Q: Which surface of the target, a DUF6318 domain-containing protein, does this minibinder cover?

A: Mainly a patch of β-strands and an adjoining loop. The binder's helix lies across the strands, and its first strand pairs with the loop.

Q: The target is: MTKRNRLTAILSAACLLATLTACTEGSPAAGRPDSTADGTNSTPTTIPTPSSPSVPAATTAPERPAAARGLDLASAEAFYRHYVDLMNYAAKTGQTSELLAASDPGCEGCKEYAGYVSKVNEANGGIRGDYTEKVKEVSELVRGESGRVGGSAVVTVGAYTSRTSPSAEPVVSKAKEYTEEIALSPSDGNWVMYEIQLESR

The starting binder is: GREVLERITLITKVNGGPVRAVFDIFRADENDPTRFDAELRLFDAATGELLLERRVPKIPRRSAEFLKAMFLLIFGPEQ

Predicted complex (target, then binder):
């Protein structure tokens, strides 16, 4: 028993955030994954060749693990990690239905992410490089009186390029660390993502 | 110190325990009216002990308004 982690519960609640106002400092939809964030048009557009590993075609979405079932705080963290896996699956394949099924219908951040990855996957050439969200740590989650759980995570996204159409100039995004703010809500005995937002650090 | 531009206080429950939750917005820099700090503090409602504190510095107004909405969403009553 120590004092370390109970103090760190500090962050959880503050951070819900919607992407309701997603265009916080960047552009809106495109901004969701730091594409927003970086806003720096690399005007000398030297495109370093990203090292995309050759990945077998993914055929099915990750399934909710047993640890992510239920409505306690341990299952809330396990669900958040599963949700990141669903986001990465959607980014890789353009298939967003499982991500959205794990999302509240009113989740603006969920819809913006799904729309972005769907659009860039349709835009031939899509996303190249390491557009993968990796969770470094999750804050202690707290349940408020509403029944919702709030928290944040430190995540990284690798370097990548993206296009929104075949003729669009590629946007180059550097590898970067972010804080991801989340709110989870009960739905039919399990957690769903109620709101999610990425903040530049 | 800087002036508190907005404060919301709720007496509520967090993880089942009684908490006084306080959300504040401050001007981040008196010379830049477009940037704000947001701060959350949770106090034990019975003892006054500070249980949690988070500050998010130098954010635009829209982000500060978003954090306010989220504070209410999590700590306010179900609606």
């Amino acid at each position: 028993m120590t004092k370390r982690n109970r103090l760190t519960a500090i962050l959880s609640a503050a951070c819900l955030l919607a992407t309701l106002t997603a265009c916080t400092e960047g552009s809106p939809a495109a901004g969701r994954p730091d594409s927003t964030a970086d806003g720096t048009n690399s005007t000398p557009t030297t495109i370093p060749t990203p090292s995309s590993p050759s990945v077998p075609a993914a055929t099915t979405a990750p399934e909710r693990p047993a640890a992510a079932r239920g409505l306690d705080l341990a299952s809330a963290e396990a669900f958040y990690r599963h949700y990141v896996d669903l986001m990465n699956y959607a980014a890789k394949t353009g298939q967003t239905s499982e991500l959205l099924a794990a999302s509240d219908p009113g989740c603006e951040g969920c819809k913006e992410y799904a729309g972005y990855v769907s659009k860039v996957n349709e835009a031939n050439g899509g996303i190249r490089g390491d557009y993968t969200e990796k969770v470094k740590e999750v804050s202690e989650l707290v349940r408020g009186e509403s029944g919702r759980v709030g928290g944040s995570a430190v995540v990284t996204v690798g370097a990548y390029t993206s296009r929104t159409s075949p003729s669009a100039e590629p946007v180059v995004s550097k590898a970067k660390e972010y804080t991801e703010e989340i709110a989870l809500s009960p739905s039919d005995g399990n957690w769903v993502m109620y709101e999610i937002q990425l903040e530049s650090r | 110190g800087r002036e508190v531009l907005e404060r919301i206080t709720l007496i509520t429950k967090v993880n089942g325990g009684p908490v006084r939750a306080v959300f504040d917005i401050f001007r981040a820099d008196e010379n830049d009216p477009t940037r704000f700090d947001a701060e959350l503090r949770l106090f034990d409602a019975a003892t006054g002990e500070l249980l949690l504190e988070r500050r998010v510095p130098k954010i635009p107004r829209r982000s500060a308004e978003f954090l306010k909405a989220m504070f209410l969403l999590i700590f306010g009553p179900e609606q």

What are the outcomes based on?

A: The complexes are computer models, and the outcomes are predicted from them, not measured. Each round mutates the template, the best design so far.

Q: What happens with Ser63→Glu and Phe66→Val in the binder's helix?

A: Ser63 has no lasting contact, while Phe66 rests on target Leu20 and Gln197. The modelled interface improves, making this the template. The binder shifts, both new residues meet target Gln197, and Val66 also reaches Glu195. Glu63 sits near the target's like-charged Glu25 and Glu199, so the gain has no obvious cause.

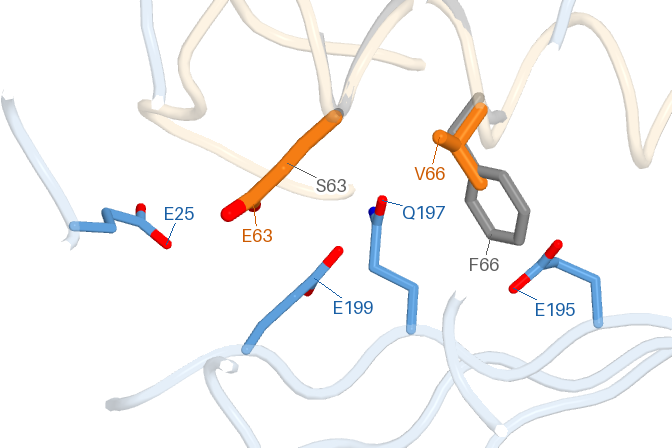
Phe66→Val and Ser63→Glu near target Glu195, Gln197 and Glu199, with old side chains gray, new ones orange and target residues blue. Each close-up shows one of several predicted models, with close polar atoms joined by dashes; the text counts only contacts that most of the models share.

Q: And Leu52→Tyr in strand four, with Leu72→Glu in the helix?

A: Leu52 leans on target Glu140; Leu72 has no regular partner. The modelled interface deteriorates. Neither replacement holds a contact, so lost packing may contribute.

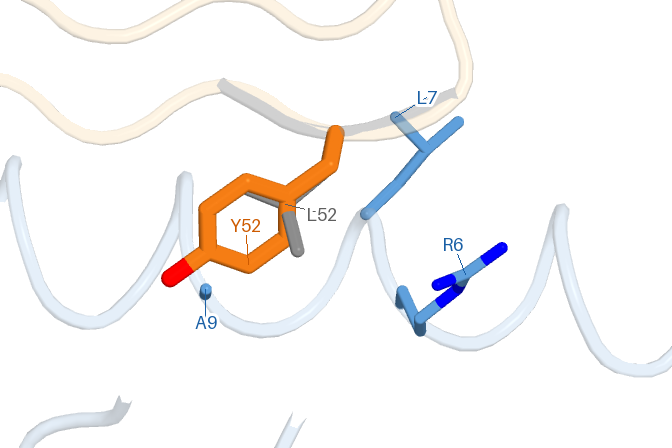
Leu52→Tyr with target Arg6, Leu7 and Ala9.

Q: What about Met70→Glu and Ile74→Trp in the helix?

A: Met70 covers target Glu181, Ile182, Ala183 and Glu195. Ile74 fits against target Arg148, Val149, Gly150 and Ala183, its backbone hydrogen-bonding to Ser146. The modelled interface deteriorates sharply, leaving no reliable pose. An acid among acids, excess bulk in a snug site, or both could be responsible.

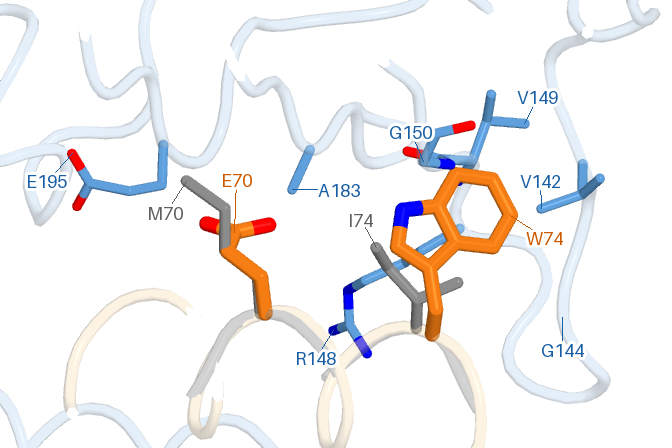
Ile74→Trp and Met70→Glu near target Arg148, Gly150, Ala183 and Glu195.

Q: How do Leu51→Asp in strand four and Val66→Arg fare?

A: Leu51 makes no stable contact; Val66 touches target Glu195 and Gln197. Here the modelled interface improves, and both mutations join the template. Arg66 forms salt bridges with target Glu108 and Glu112 and hydrogen-bonds to Gln197, while Asp51 only grazes target Lys3. Charge pairing is the likelier cause, though the round doesn't isolate it.

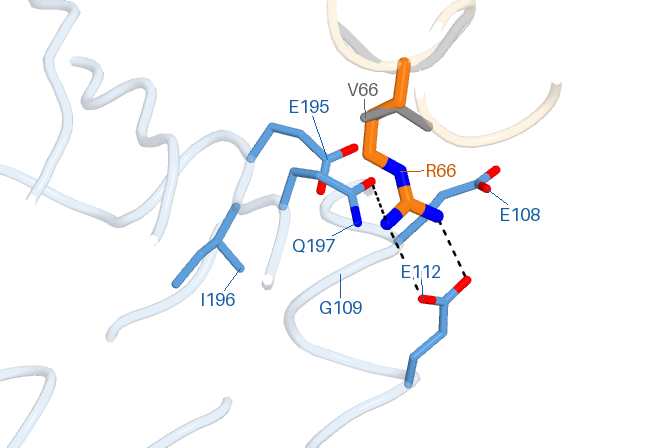
Val66→Arg among target Glu108, Glu112, Glu195 and Gln197.

Q: What about Lys13→Asn in strand one, with Ile74→Tyr?

A: Lys13 lies against target Glu145, bonded backbone to backbone, and Ile74 sits over target Gly150 and Ala183. The modelled interface deteriorates greatly, and the binder's placement becomes uncertain. An aromatic ring may not fit so close to the strands.

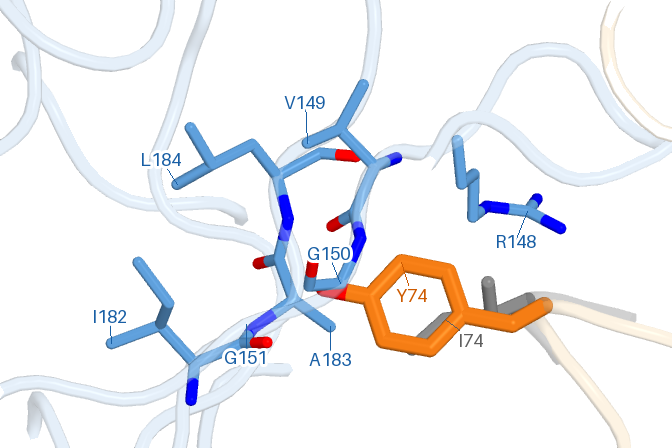
Ile74→Tyr beside target Arg148, Gly150 and Ala183.

Q: And the helix mutations Arg62→Tyr and Arg66→Glu?

A: Arg62 brushes target Glu112, while Arg66 bridges to it and Glu108. This pair makes the modelled interface deteriorate. Tyr62 finds target Leu11, and Glu66 keeps only target Gln197. Reversing the charge probably turns attraction into repulsion.

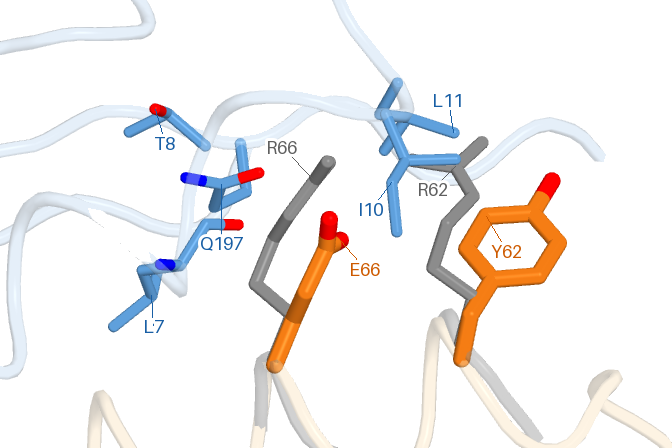
Arg66→Glu and Arg62→Tyr with target Leu11 and Gln197.

Q: What comes of Val19→Thr in strand two and Phe75→Leu in the helix?

A: Val19 has no consistent contact; Phe75 rests against target Val142. The modelled interface deteriorates. Leu75 merely skims target Gly144, and binder Lys13 loses its backbone bond as the pose moves. The ring may help seat the binder beside the loop.

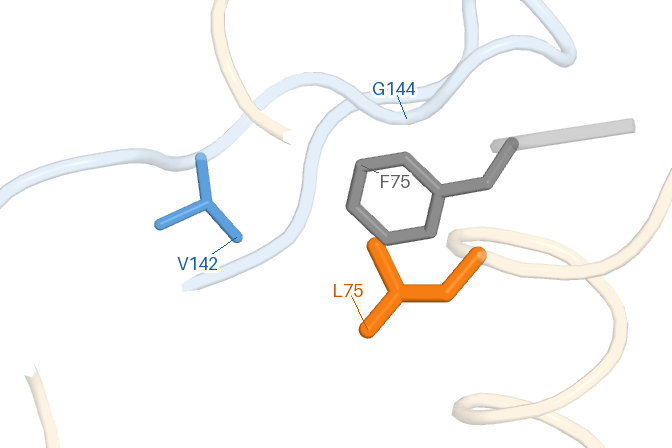
Phe75→Leu near target Val142 and Gly144.

Q: How about Arg55→Glu in strand four and Leu73→Ala in the helix?

A: Arg55 lacks a steady partner. Leu73 touches target Tyr194, and its backbone bonds to target Ser146 and Arg148. The modelled interface improves, so the template takes both. Glu55 stays unengaged, while Ala73 keeps the leucine's contacts and also settles against target Arg148. A smaller side chain may let the helix sit closer, though the charge change could matter too.

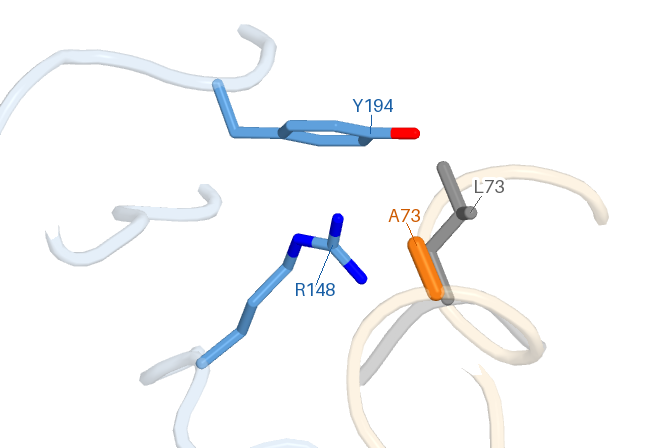
Leu73→Ala beside target Arg148 and Tyr194.

Q: And Met70→His with Ile74→Gln?

A: Both original residues press on the strands around target Ala183. The modelled interface deteriorates severely, with no dependable pose. Burying polar groups on this patch is probably costly.

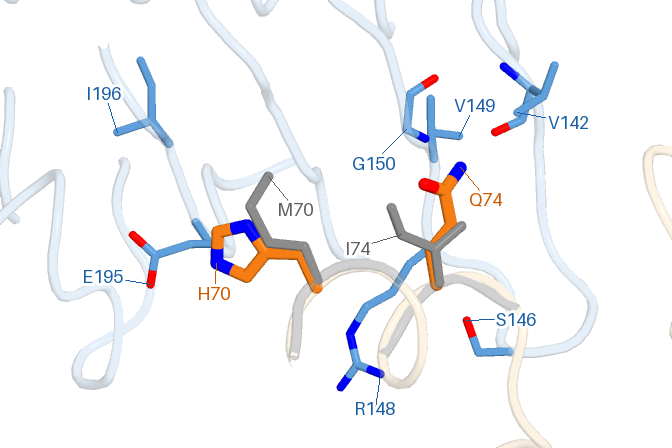
Ile74→Gln and Met70→His near target Arg148, Gly150 and Glu195.

Q: What about Arg54→Leu in strand four, with Arg66→Gln?

A: Arg54 forms a salt bridge with target Glu181, and Arg66 now pairs with target Glu108, Glu112 and Glu195. In this round the modelled interface deteriorates. Leu54 contacts target Leu7 and Ser152, and Gln66 only target Glu195. Losing the salt bridges is the likely cost.

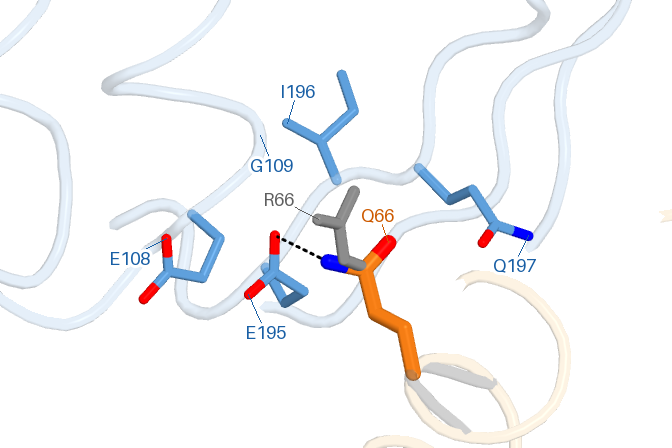
Arg66→Gln with target Glu108, Glu195 and Gln197.

Q: How do Glu63→Asp and Leu67→His in the helix compare?

A: Both original residues touch target Gln197, and Leu67 also meets target Glu181. The modelled interface is essentially unchanged. Asp63 hydrogen-bonds to target Gln197, and His67 keeps the leucine's contacts while bonding to target Glu199. Repulsion between Asp63 and that glutamate may offset the gains. The template stays.

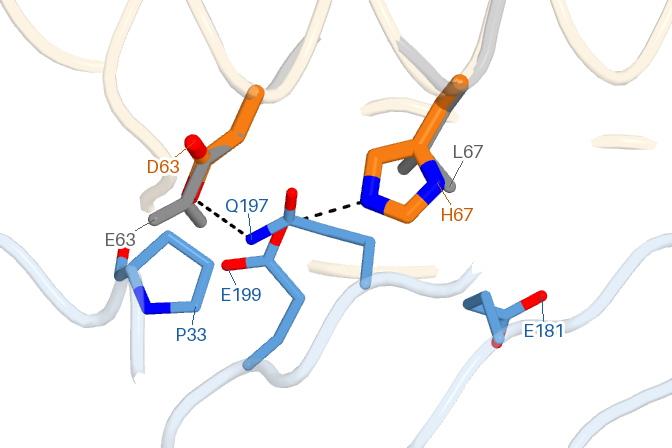
Leu67→His and Glu63→Asp near target Glu181, Gln197 and Glu199.

Q: And Glu63→Asp with Ile74→Tyr?

A: Glu63 lies on target Gln197, and Ile74 over target Gly150 and its neighbours. The modelled interface deteriorates steeply, and no trustworthy pose emerges. Since Asp63 is tolerated in the previous round, suspicion falls on the bulky tyrosine.

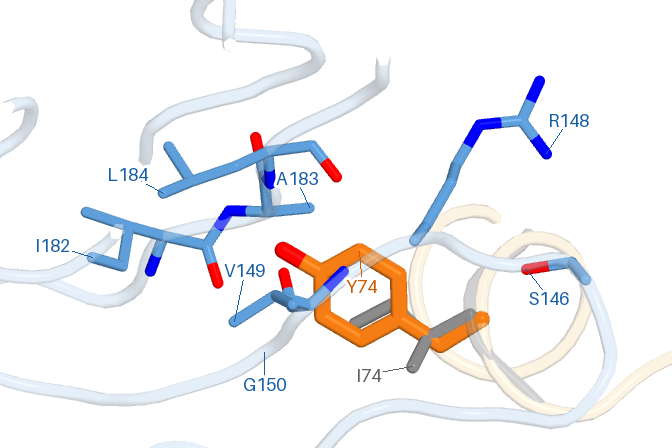
Ile74→Tyr with target Ser146, Gly150 and Ala183.

Q: What happens with Lys13→Trp and Phe75→Ser?

A: Lys13 bonds to the backbone of target Glu145, and Phe75 covers target Val142. The modelled interface deteriorates greatly. Trp13 retains the backbone bond, but Ser75 leaves the valine and scarcely reaches target Glu145. That suggests lost hydrophobic packing, without clearing the tryptophan.

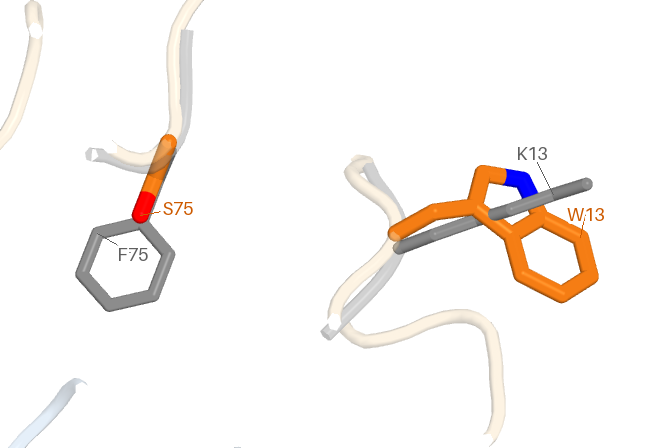
Lys13→Trp and Phe75→Ser on the binder.

Q: What about Arg54→Pro and Leu67→Ala?

A: Arg54 pairs with target Glu181, while Leu67 contacts target Glu181 and Gln197. Together, the mutations make the modelled interface deteriorate sharply. Pro54 holds no contact, and Ala67 just grazes target Gln197. Beyond those losses, proline may distort the binder's strand.

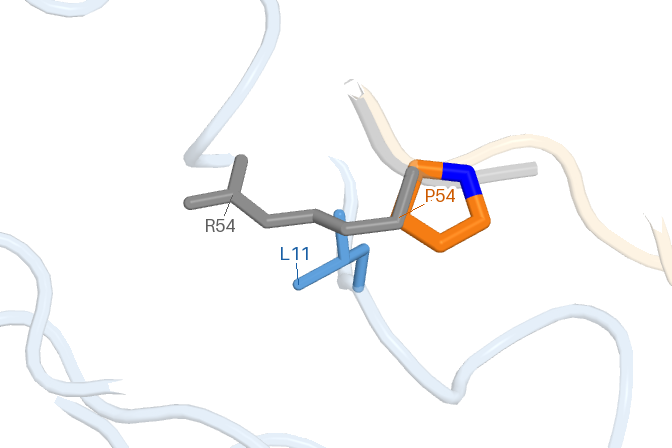
Arg54→Pro with target Leu11.

Q: And Leu52→Met with Ile59→Val, both in strand four?

A: Leu52 now lightly touches target Val142, and Ile59 has no persistent contact. The modelled interface holds about level, and the template stays. Met52 rests on that valine, while Val59 remains unengaged. Such conservative swaps at the margin probably matter little.

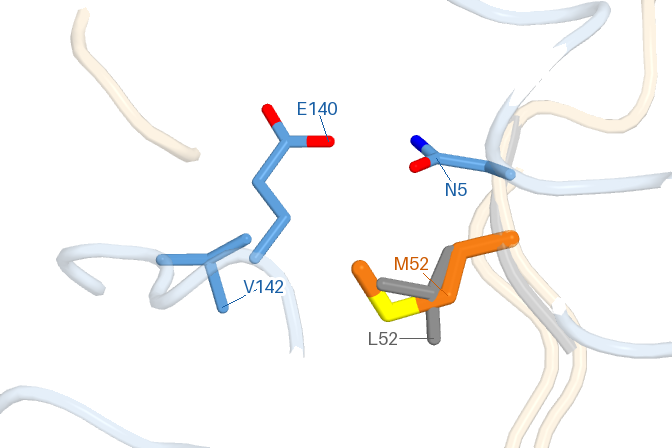
Leu52→Met near target Glu140 and Val142.

Q: Which design is best overall?

A: The template from round eight, carrying Leu51→Asp, Arg55→Glu, Ser63→Glu, Phe66→Arg and Leu73→Ala. Its modelled interface improves greatly on the start and is predicted with confidence.

Its sequence is: GREVLERITLITKVNGGPVRAVFDIFRADENDPTRFDAELRLFDAATGELDLEREVPKIPRREAERLKAMFLAIFGPEQ

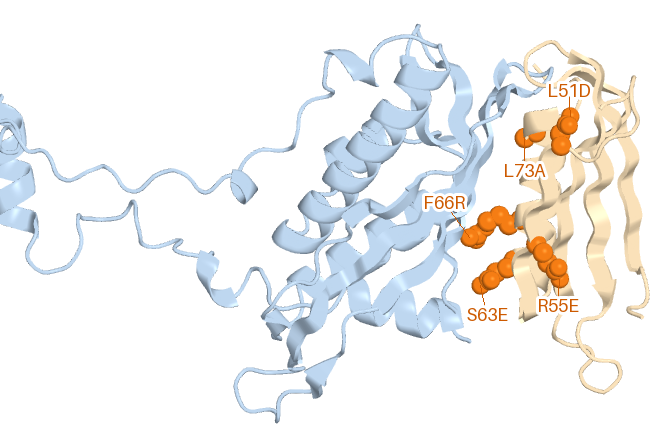
The final complex, with the target pale blue, the binder pale orange and side chains that differ from the start as orange spheres.

Q: What does this target want from a binder?

A: Mutations come in pairs, so single-position preferences are inferences. The predictions favor hydrophobic binder residues on the strands: Met70 and Ile74 around target Ala183, and aromatic Phe75 on target Val142. They also favor positive charge facing the acids, with Arg66 toward target Glu108, Glu112 and Glu195, and Arg54 toward target Glu181. Binder Lys13, Asn15, Ala73 and Ile74 hold the loop region through backbone hydrogen bonds, and a small side chain suffices at 73. They disfavor aromatic or polar residues at 74, polar ones at 70, smaller ones at 75, and giving up the positive charge at 54 or 66.